The target is acyl-CoA:diacylglycerol acyltransferase from Pseudonocardiaceae.

Target sequence: MSGRMSRRQVIGLAVGGTATTVGLGIFGAWALRQDKTPLSDVRTPIPGPTDPPTTKPPAPLFESRKVFSKARGREVSLLVYRPDGLADDGGTLPTCLALHGRGANANQFTDLGVGDNLSAAAAYAVVAVDGGDATYWVRTDPGDDPQAMLTDELPAWLAELGVSTKPFAVLGVSMGGYGALNYVRAHTGQVRAAAVLSPALFPTWAQAKARDVFPGRALWEQTEPLLHVAELGKTALGVWCGTADPLLPSANQLIDTAKPAVARTGDGGHDADYWRRALPEAMSFIGSHI

Starting minibinder sequence: MPAPFELTDEDYERISAKLAELRELYDRLHARRRERIARDGFAASGPTPEDVAEVNRNLAGIFPPGSFTAAQVLALVFI

The predicted pose of the binder on its target:
């Protein structure tokens, strides 16, 4: 019986194969063929020809590393964004976890400008990790459990990065909003704030089934945040969604039932332009809950 | 209570064939989207006019022509 691979399985194989063959400089090679990209391409800015030499180079925009995840069955990338201009005194910054959208990876937050917003936000670090192409940050495949990675493995990785090992906050975009709210459900005593930008939420099984990634109704029933709003506990919630976003109806349902501390609906679609505009307020909201 | 609509074996076969076509369509659209994102960044992640046209063609037997806008293709396929 030649079973047809599900859309999730086909997409996961393609992404997984690419990710496993790019053990060298994954982030530097995302837009390039990996066989030609040097591993350590994270660069600090280089002063221009007319600039005087400085005694200290500027801090890198982010730090990256690769770690093996048993829960994921593969190597994943971590990106750490630290506020510019803070003394590196060995103190442990509070940690905000950042969860990316479908078809994206941890680099989405570089593209959205997380680093630029940290100089204006309160003193915390942002950590982004690869969640897979289409997992919705839940166990859509038996050998691939993003929530278990975040719960059981991430703390040790954060310790090695020198940031707080218990994220006080989570930021999620689209698919990452689904993941963020599930992370809150599992960590309500730990997570003080959650910010979700255009969260992907599926009020009905028909909508979730159409994603073609959930193995059955049972996983959707267990993980759909709209079905579990009472389990968000005391976590302060912020919700942003553009008025031209096709997810606005489900975002409004979240707003109506969860009664978030911040709810913003304004001009924009389901795209990076809207998310870049929303990000300063979302990160300020997170910073106010340290 | 009205009698349930009864599906014939032909109806089940048409539904199954359509599901297979939709999975192939989804795989193509997602592959093209990944390529656009890799080449041009996340600003290029939305449906193209070709994506929208292809969805409308593949669903024309189920929905009236022109039923799916770019926003609906985004919601249906990419999210």
């Amino acid at each position: 019986m030649s079973g047809r691979m599900s859309r999730r399985q086909v997409i996961g194989l393609a992404v997984g194969g690419t990710a496993t063959t790019v053990g060298l400089g994954i982030f530097g090679a995302w837009a390039l063929r990996q066989d030609k990209t040097p591993l350590s391409d994270v660069r600090t800015p280089i002063p221009g020809p007319t600039d005087p030499p400085t005694t200290k180079p500027p801090a890198p925009l982010f730090e990256s590393r690769k770690v093996f995840s048993k829960a994921r069955g593969r190597e994943v990338s971590l990106l750490v964004y630290r506020p510019d201009g803070l003394a590196d005194d060995g103190g442990t910054l509070p940690t905000c976890l950042a969860l990316h959208g479908r078809g994206a990876n941890a680099n989405q937050f570089t593209d959205l400008g997380v680093g630029d917003n940290l100089s204006a936000a309160a003193a915390y670090a942002v950590v982004a990790v690869d969640g897979g192409d289409a997992t919705y940050w839940v166990r859509t495949d038996p050998g691939d459990d993003p929530q278990a990675m975040l719960t059981d493995e991430l703390p040790a990785w954060l310790a090695e990065l020198g940031v707080s090992t218990k994220p006080f906050a989570v930021l999620g975009v689209s698919m990452g909003g689904y993941g963020a709210l599930n992370y809150v459900r599992a960590h309500t005593g730990q997570v003080r704030a959650a910010a979700v930008l255009s969260p992907a939420l599926f009020p009905t099984w028909a909508q979730a089934k159409a994603r073609d990634v959930f193995p059955g109704r049972a996983l959707w029933e267990q993980t759909e945040p709209l079905l579990h709003v009472a389990e968000l506990g005391k976590t302060a919630l912020g919700v942003w969604c553009g008025t031209a976003d096709p997810l606005l109806p489900s975002a409004n349902q979240l707003i109506d039932t969860a009664k978030p501390a911040v709810a913003r609906t304004g001009d924009g679609g389901h795209d990076a332009d809207y998310w870049r505009r929303a990000l300063p307020e979302a990160m300020s909201f997170i910073g106010s809950h340290i | 209570m009205p009698a349930p609509f009864e599906l014939t074996d032909e109806d089940y076969e048409r539904i199954s064939a359509k599901l297979a076509e939709l999975r192939e369509l989804y795989d193509r659209l997602h592959a093209r989207r990944r390529e656009r994102i890799a080449r041009d960044g996340f600003a290029a992640s939305g449906p193209t006019p070709e994506d929208v046209a292809e969805v409308n063609r593949n669903l024309a037997g189920i929905f009236p022509p022109g039923s799916f806008t770019a926003a609906q293709v985004l919601a249906l396929v990419f999210i």

Nothing here was measured; every structure and every effect on binding is a computed prediction.

The first mutant, L76E, was flagged as probably a far looser binder than the starting design. The binder's Leu76, in helix 3, had used its backbone to hydrogen bond with the target's Arg211. With glutamate there, the binder could no longer be placed reliably on the target. An acid near an arginine can look attractive on paper, but a backbone bond depends on how the chain sits, and leucine may have suited that local fit better. Leu76 stayed.

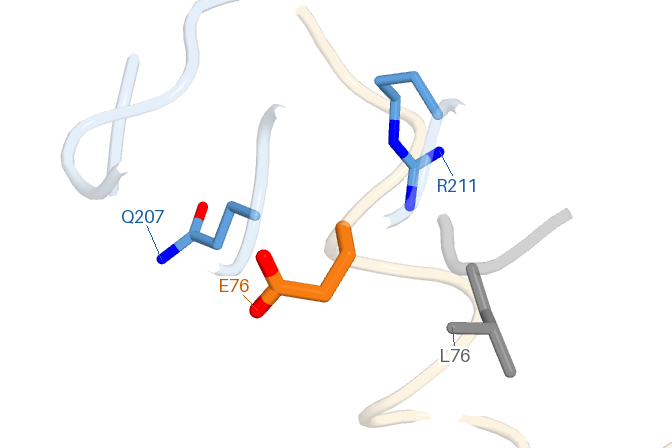
L76E laid onto the starting pose, with the old side chain in gray, the new one in orange, and the target's Gln207 and Arg211 in blue. Here and below, any dashes link polar atoms that lie close in one sampled model; the text follows the consensus of the predictions, so the two can differ.

Consider L74N. Relative to the starting design, still the current lead, its predicted affinity was lower. The binder's Leu74 had rested against the rings of the target's Pro246 and His270, whereas the mutant had no dependable pose. Asparagine is polar and offers little hydrophobic surface, so it probably made a poor partner for those rings.

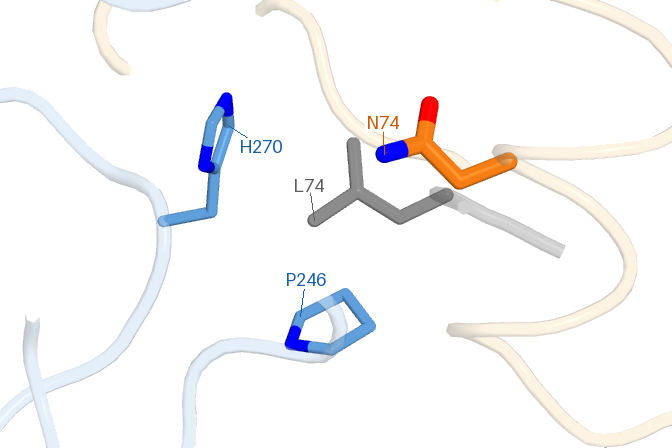
L74N overlaid on the starting pose, beside the target's Pro246 and His270.

L74A made predicted binding weaker too, and again the binder's position was uncertain. Alanine is nonpolar and comfortable in a helix, so added polarity could not explain both results at this position. More likely, a side chain here needed enough bulk to reach the target's Pro246 and His270.

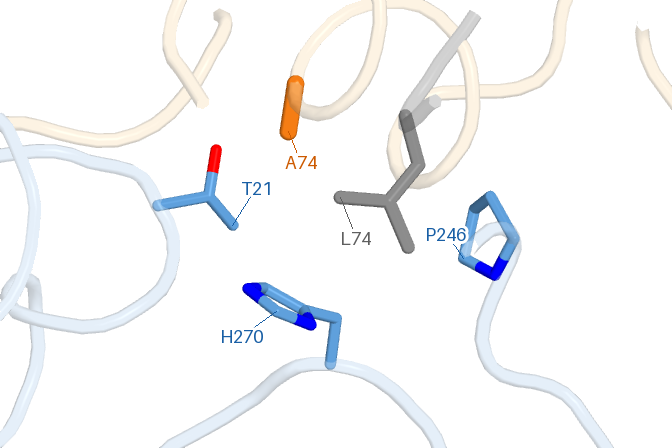
L74A with the target's Thr21, Pro246 and His270.

Swapped into the current lead, the I79F change impaired modelled binding. Ile79, the binder's C-terminal residue, had nestled against the target's Leu247 and His270 while its backbone hydrogen bonded to the target's Tyr136. No convincing arrangement emerged for the mutant. Both side chains are hydrophobic, which suggests a problem of shape: a broad, flat ring may not have fitted where a compact, branched chain did.

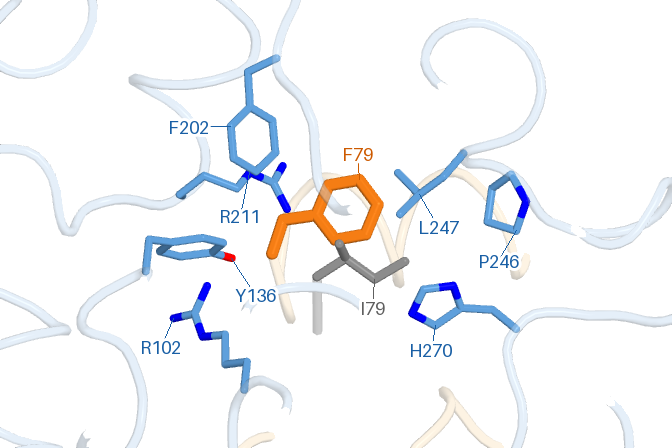
I79F laid onto the starting pose, among target residues including Tyr136, Leu247 and His270.

Predicted engagement of the target intensified greatly with A43V. The binder's Ala43, in a loop, had made no consistent contact with the target. Valine only grazed the target's Asp111, and the binder shifted its position. So light a touch hardly explains so large a gain, though the branched side chain may have restricted the loop and helped the binder settle. This mutant became the current lead.

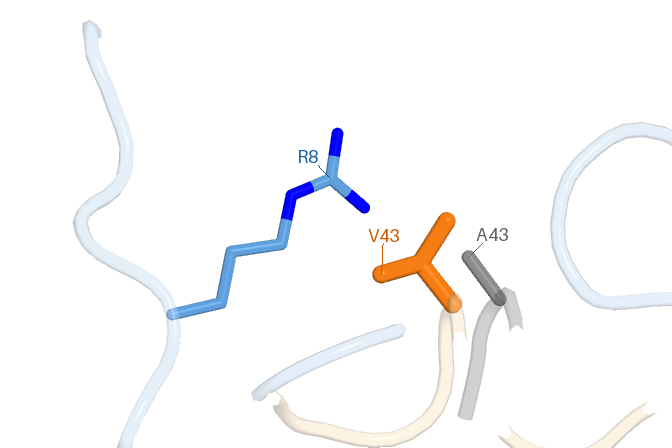
A43V with the target's Arg8.

With Y26F, the binder was predicted to hold the target more tightly. Its Tyr26, in helix 1, had leaned on the target's Arg7 in the starting design, but in the current lead it merely brushed the target's Ala210. Phenylalanine, which lacks the hydroxyl, made no lasting target contact. The pose moved, however, and the binder's Phe5 came to lie against the target's Asp245, so the benefit may have been indirect. Y26F was carried forward alongside A43V.

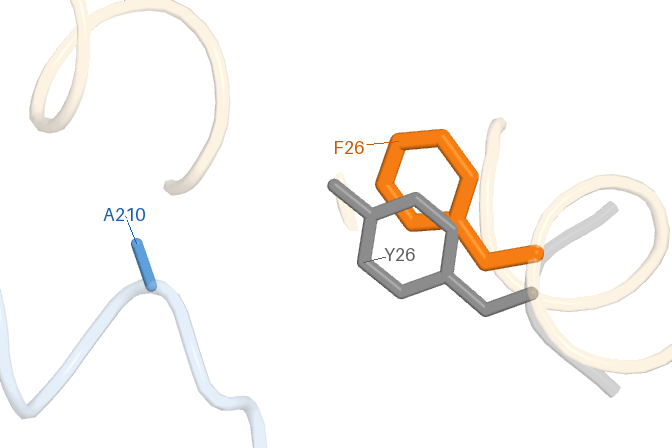
Y26F near the target's Ala210.

H30Q was flagged as probably binding far more loosely than the current lead. The binder's His30, in helix 1, had both hydrogen bonded to the target's Arg102 and pressed against it. Glutamine kept only a glancing contact with that arginine, and the binder adopted a different pose. Glutamine can form hydrogen bonds too, so the missing ingredient was plausibly the histidine ring, which combines a flat packing surface with polar atoms held in a fixed geometry.

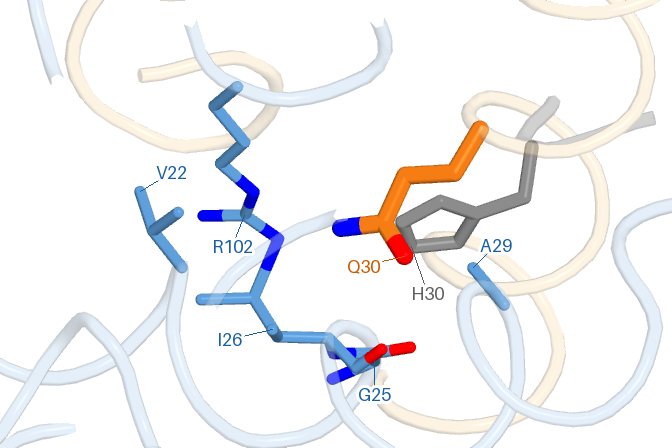
H30Q with the old binder laid onto the new pose, showing the target's Val22, Gly25, Ile26, Ala29 and Arg102.

Next, consider A3E, which lowered the computed affinity relative to the current lead. Position 3 lies in the binder's N-terminal loop, and neither alanine nor glutamate was in regular contact with the target. Yet the pose shifted, and at the other end of the chain Ile79 lost a hydrogen bond between its backbone and the target's Arg102. That loss may have contributed, although the contacts did not reveal how the new charge brought it about.

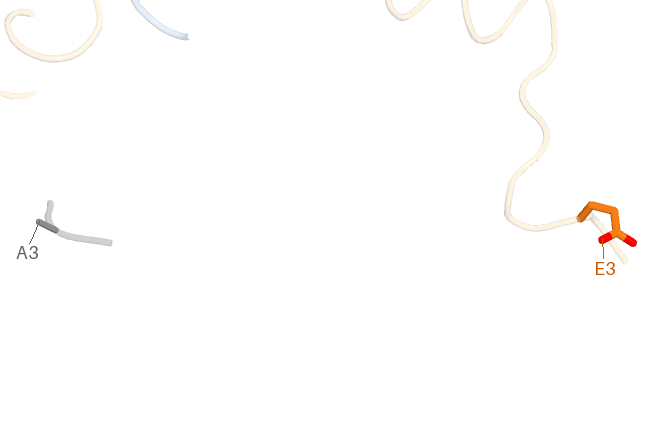
A3E with the old binder laid onto the new pose and no target residue close enough to draw.

L76Q made predicted binding far weaker. In the current lead, the binder's Leu76 only skimmed the target's Arg211, yet replacing it with glutamine left the complex without a trustworthy pose. Since glutamine is neutral, the earlier glutamate result was unlikely to be about charge alone. Leucine may have been supporting the binder's own structure around helix 3.

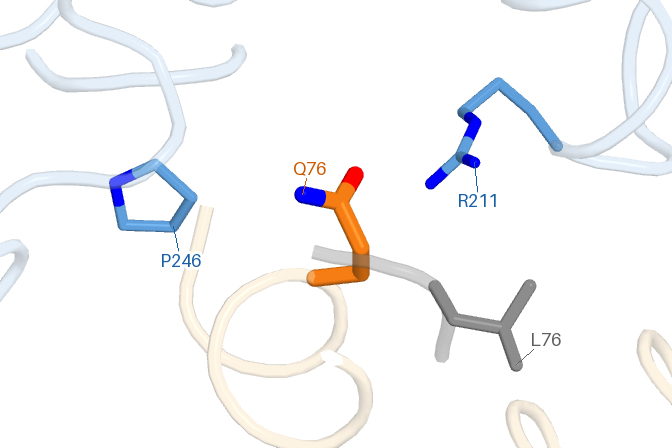
L76Q overlaid on the earlier design's pose, with the target's Arg211 and Pro246.

Introduced into the current lead, D9E impaired predicted binding. The binder's Asp9, in helix 1, had hydrogen bonded to the target's Thr204 and Gln207 and sat snugly against Thr204 and Ala206. Glutamate kept the interactions with Thr204 but lost those with Gln207 and Ala206 as the pose shifted. The charge was the same, so the likely cause was length: an extra methylene could have carried the carboxylate past the spot where it bridged its partners.

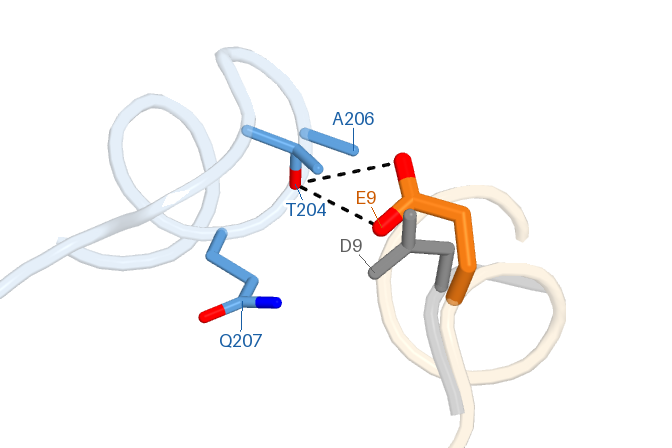
D9E with the old binder laid onto the new pose, beside the target's Thr204, Ala206 and Gln207.

Modelled engagement of the target waned sharply for the L76W mutant. The light contact between the binder's Leu76 and the target's Arg211 gave way to a complex with no well-defined arrangement. Tryptophan is largely hydrophobic, so greasiness alone was evidently not enough here. The position seemed to need something of leucine's size and shape as well.

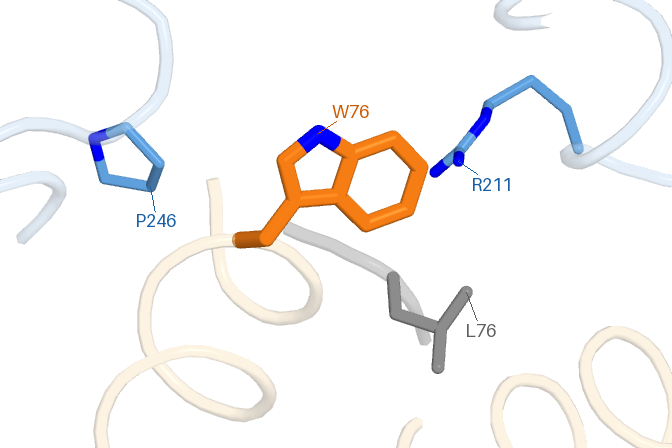
L76W laid onto the earlier design's pose, near the target's Arg211 and Pro246.

With L74Y, the binder was predicted to bind about as tightly as the current lead. Where its Leu74 had lain against the target's Pro246 and His270, tyrosine stayed against His270 and hydrogen bonded to that residue's backbone. The pose shifted, and the binder's Phe5 lost its hold on the target's Asp245 and Pro246. Gains and losses may have cancelled. The result fitted the idea that position 74 needed bulk, but with no clear advantage, leucine was retained.

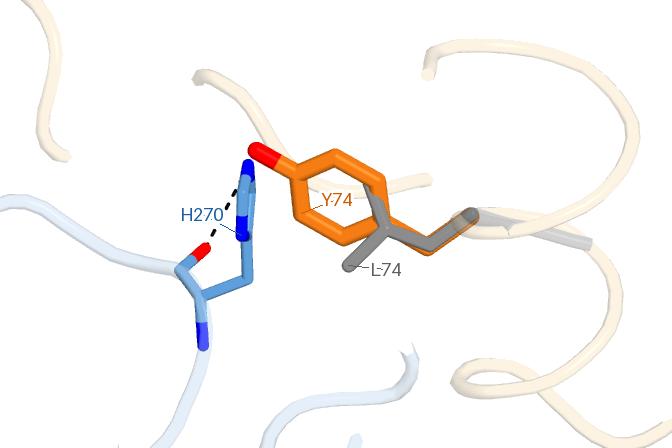
L74Y with the old binder laid onto the new pose, next to the target's His270.

Y12L came out as probably a far looser binder than the current lead. The binder's Tyr12, in helix 1, had spread across the target's Ala206, Gln207 and Ala210. Leucine found no stable contact, and the binder took up a different pose. Small alanines leave a fairly flat patch on a helix, which an aromatic ring can cover well and a shorter, branched side chain probably could not.

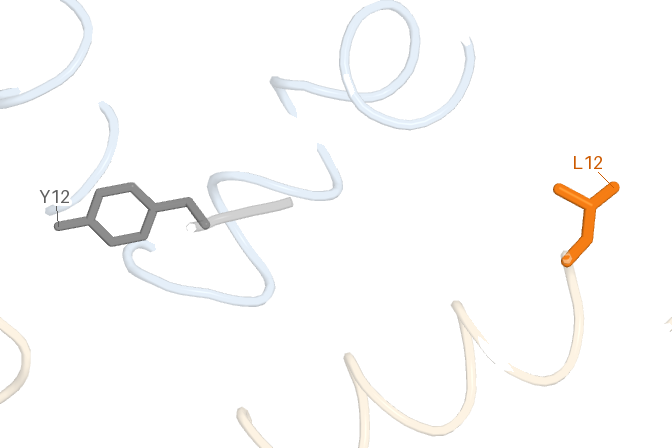
Y12L with the old binder laid onto the new pose and no target residue near enough to show.

Now consider G41L, whose expected affinity was far below that of the current lead. The binder's Gly41, in a loop, had only just reached the target's Asp111, and with leucine the binder could not be positioned with any certainty. Glycine allows backbone angles that other residues resist and takes up very little room. Leucine may have distorted the loop or crowded the target, and the result did not distinguish the two.

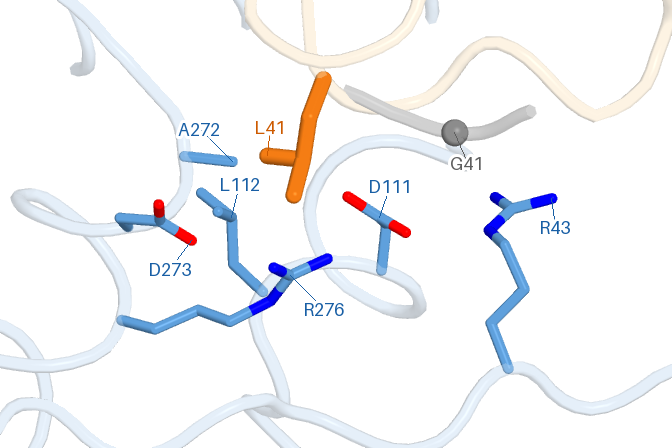
G41L overlaid on the earlier design's pose, with target residues including Asp111, Leu112, Ala272 and Arg276.

L76D made computed binding much weaker. As with the other replacements for the binder's Leu76, no reliable pose remained. Acidic, neutral polar and large aromatic side chains had now all fared badly there. Leucine's faint contact with the target's Arg211 could not account for that sensitivity, which again pointed to a possible role in holding this end of the binder in shape.

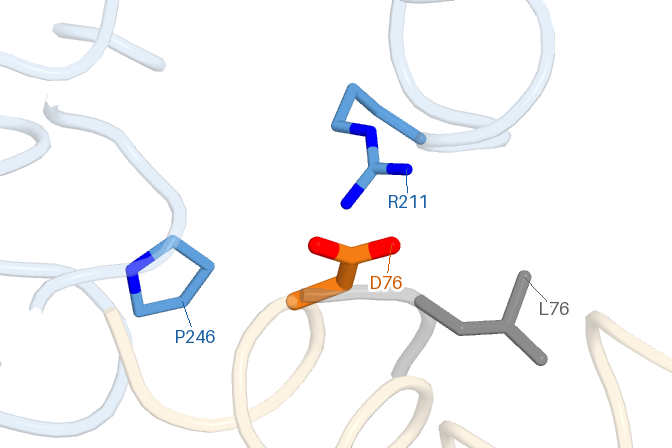
L76D laid onto the earlier design's pose, alongside the target's Arg211 and Pro246.

Swapped into the current lead, S16D weakened predicted binding. The binder's Ser16, in helix 1, had rested against the target's Lys209. Aspartate preserved that contact and added a salt bridge to the lysine, but the binder shifted and its Asp9 came away from the target's Ala206. Surface salt bridges often yield little once the cost of shedding water is paid, and this one may not have made up for the disturbance nearby.

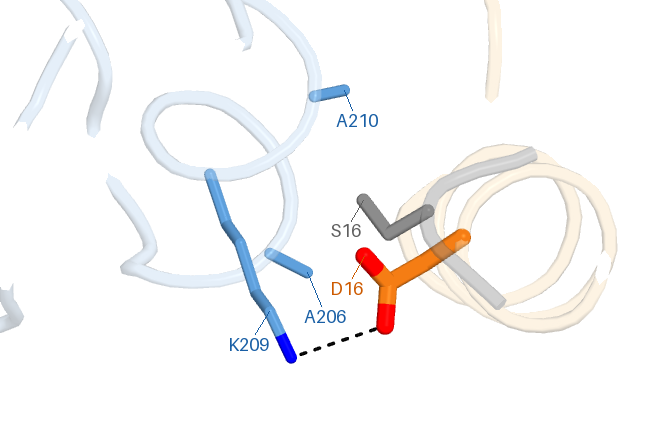
S16D with the target's Ala206, Lys209 and Ala210.

Predicted engagement of the target intensified with K18H. Neither the binder's original Lys18, in helix 1, nor the new histidine made a persistent contact with the target, although the pose shifted. The contacts did not explain the gain, and an effect on how the helix sat within the binder is only a possibility. The change was kept.

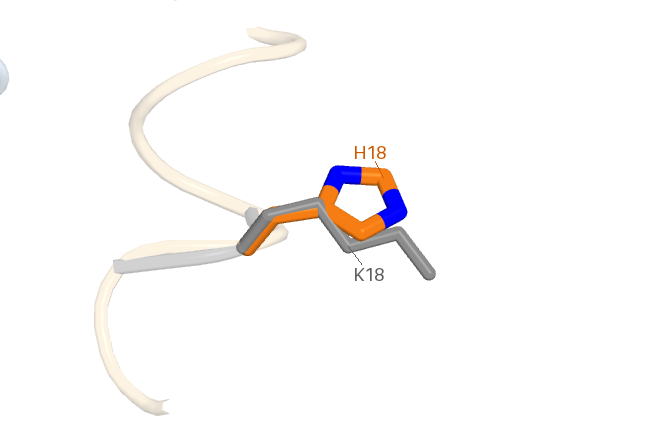
K18H with the old binder laid onto the new pose and no target residue within drawing range.

The best design overall was therefore K18H+Y26F+A43V, which had a confidently modelled interface and was predicted to bind far better than the starting design.

Final sequence: MPAPFELTDEDYERISAHLAELRELFDRLHARRRERIARDGFVASGPTPEDVAEVNRNLAGIFPPGSFTAAQVLALVFI

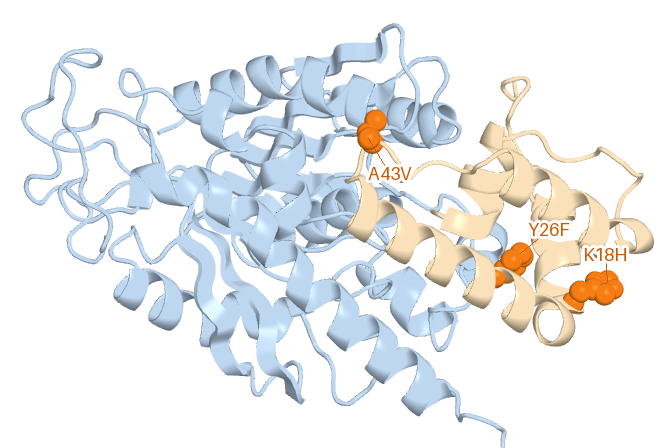
The whole final complex, with the target in pale blue, the binder in pale orange and the side chains that differ from the start as orange spheres.

For this target, the predictions favor a binder whose first helix offers a short acid at position 9 for the target's Thr204 and Gln207, an aromatic ring at 12 for Ala206, Gln207 and Ala210, a small neutral serine at 16 beside Lys209, and histidine at 30 against Arg102. In the final model, the binder's Arg23 and Arg34 also formed salt bridges with the target's Asp212 and Asp133, respectively, and its Arg33 hydrogen bonded to the backbone of the target's Arg102. The binder's Phe5 covered the target's Asp245 and Pro246, and its Phe42 met the target's Ala104, Gln108 and Asp111, though none of these binder arginines or phenylalanines was varied.

Near the binder's C-terminus, the predictions favor a sizeable side chain at 74, either leucine or tyrosine, against the target's His270, leucine at 76, and isoleucine at 79 against the target's Leu247 and His270. This stretch also supplied backbone hydrogen bonds to the target's Arg102, Tyr136 and Arg211, so its shape probably matters as much as its side chains.

The predictions argue against replacing the binder's Leu76, shrinking Leu74, lengthening Asp9, adding bulk at Gly41 or Ile79, removing the rings at 12 and 30, or putting acids at 3 and 16. They favor preserving the main contacts and exploring positions that touch the target little or not at all, which is where His18, Phe26 and Val43 brought their gains.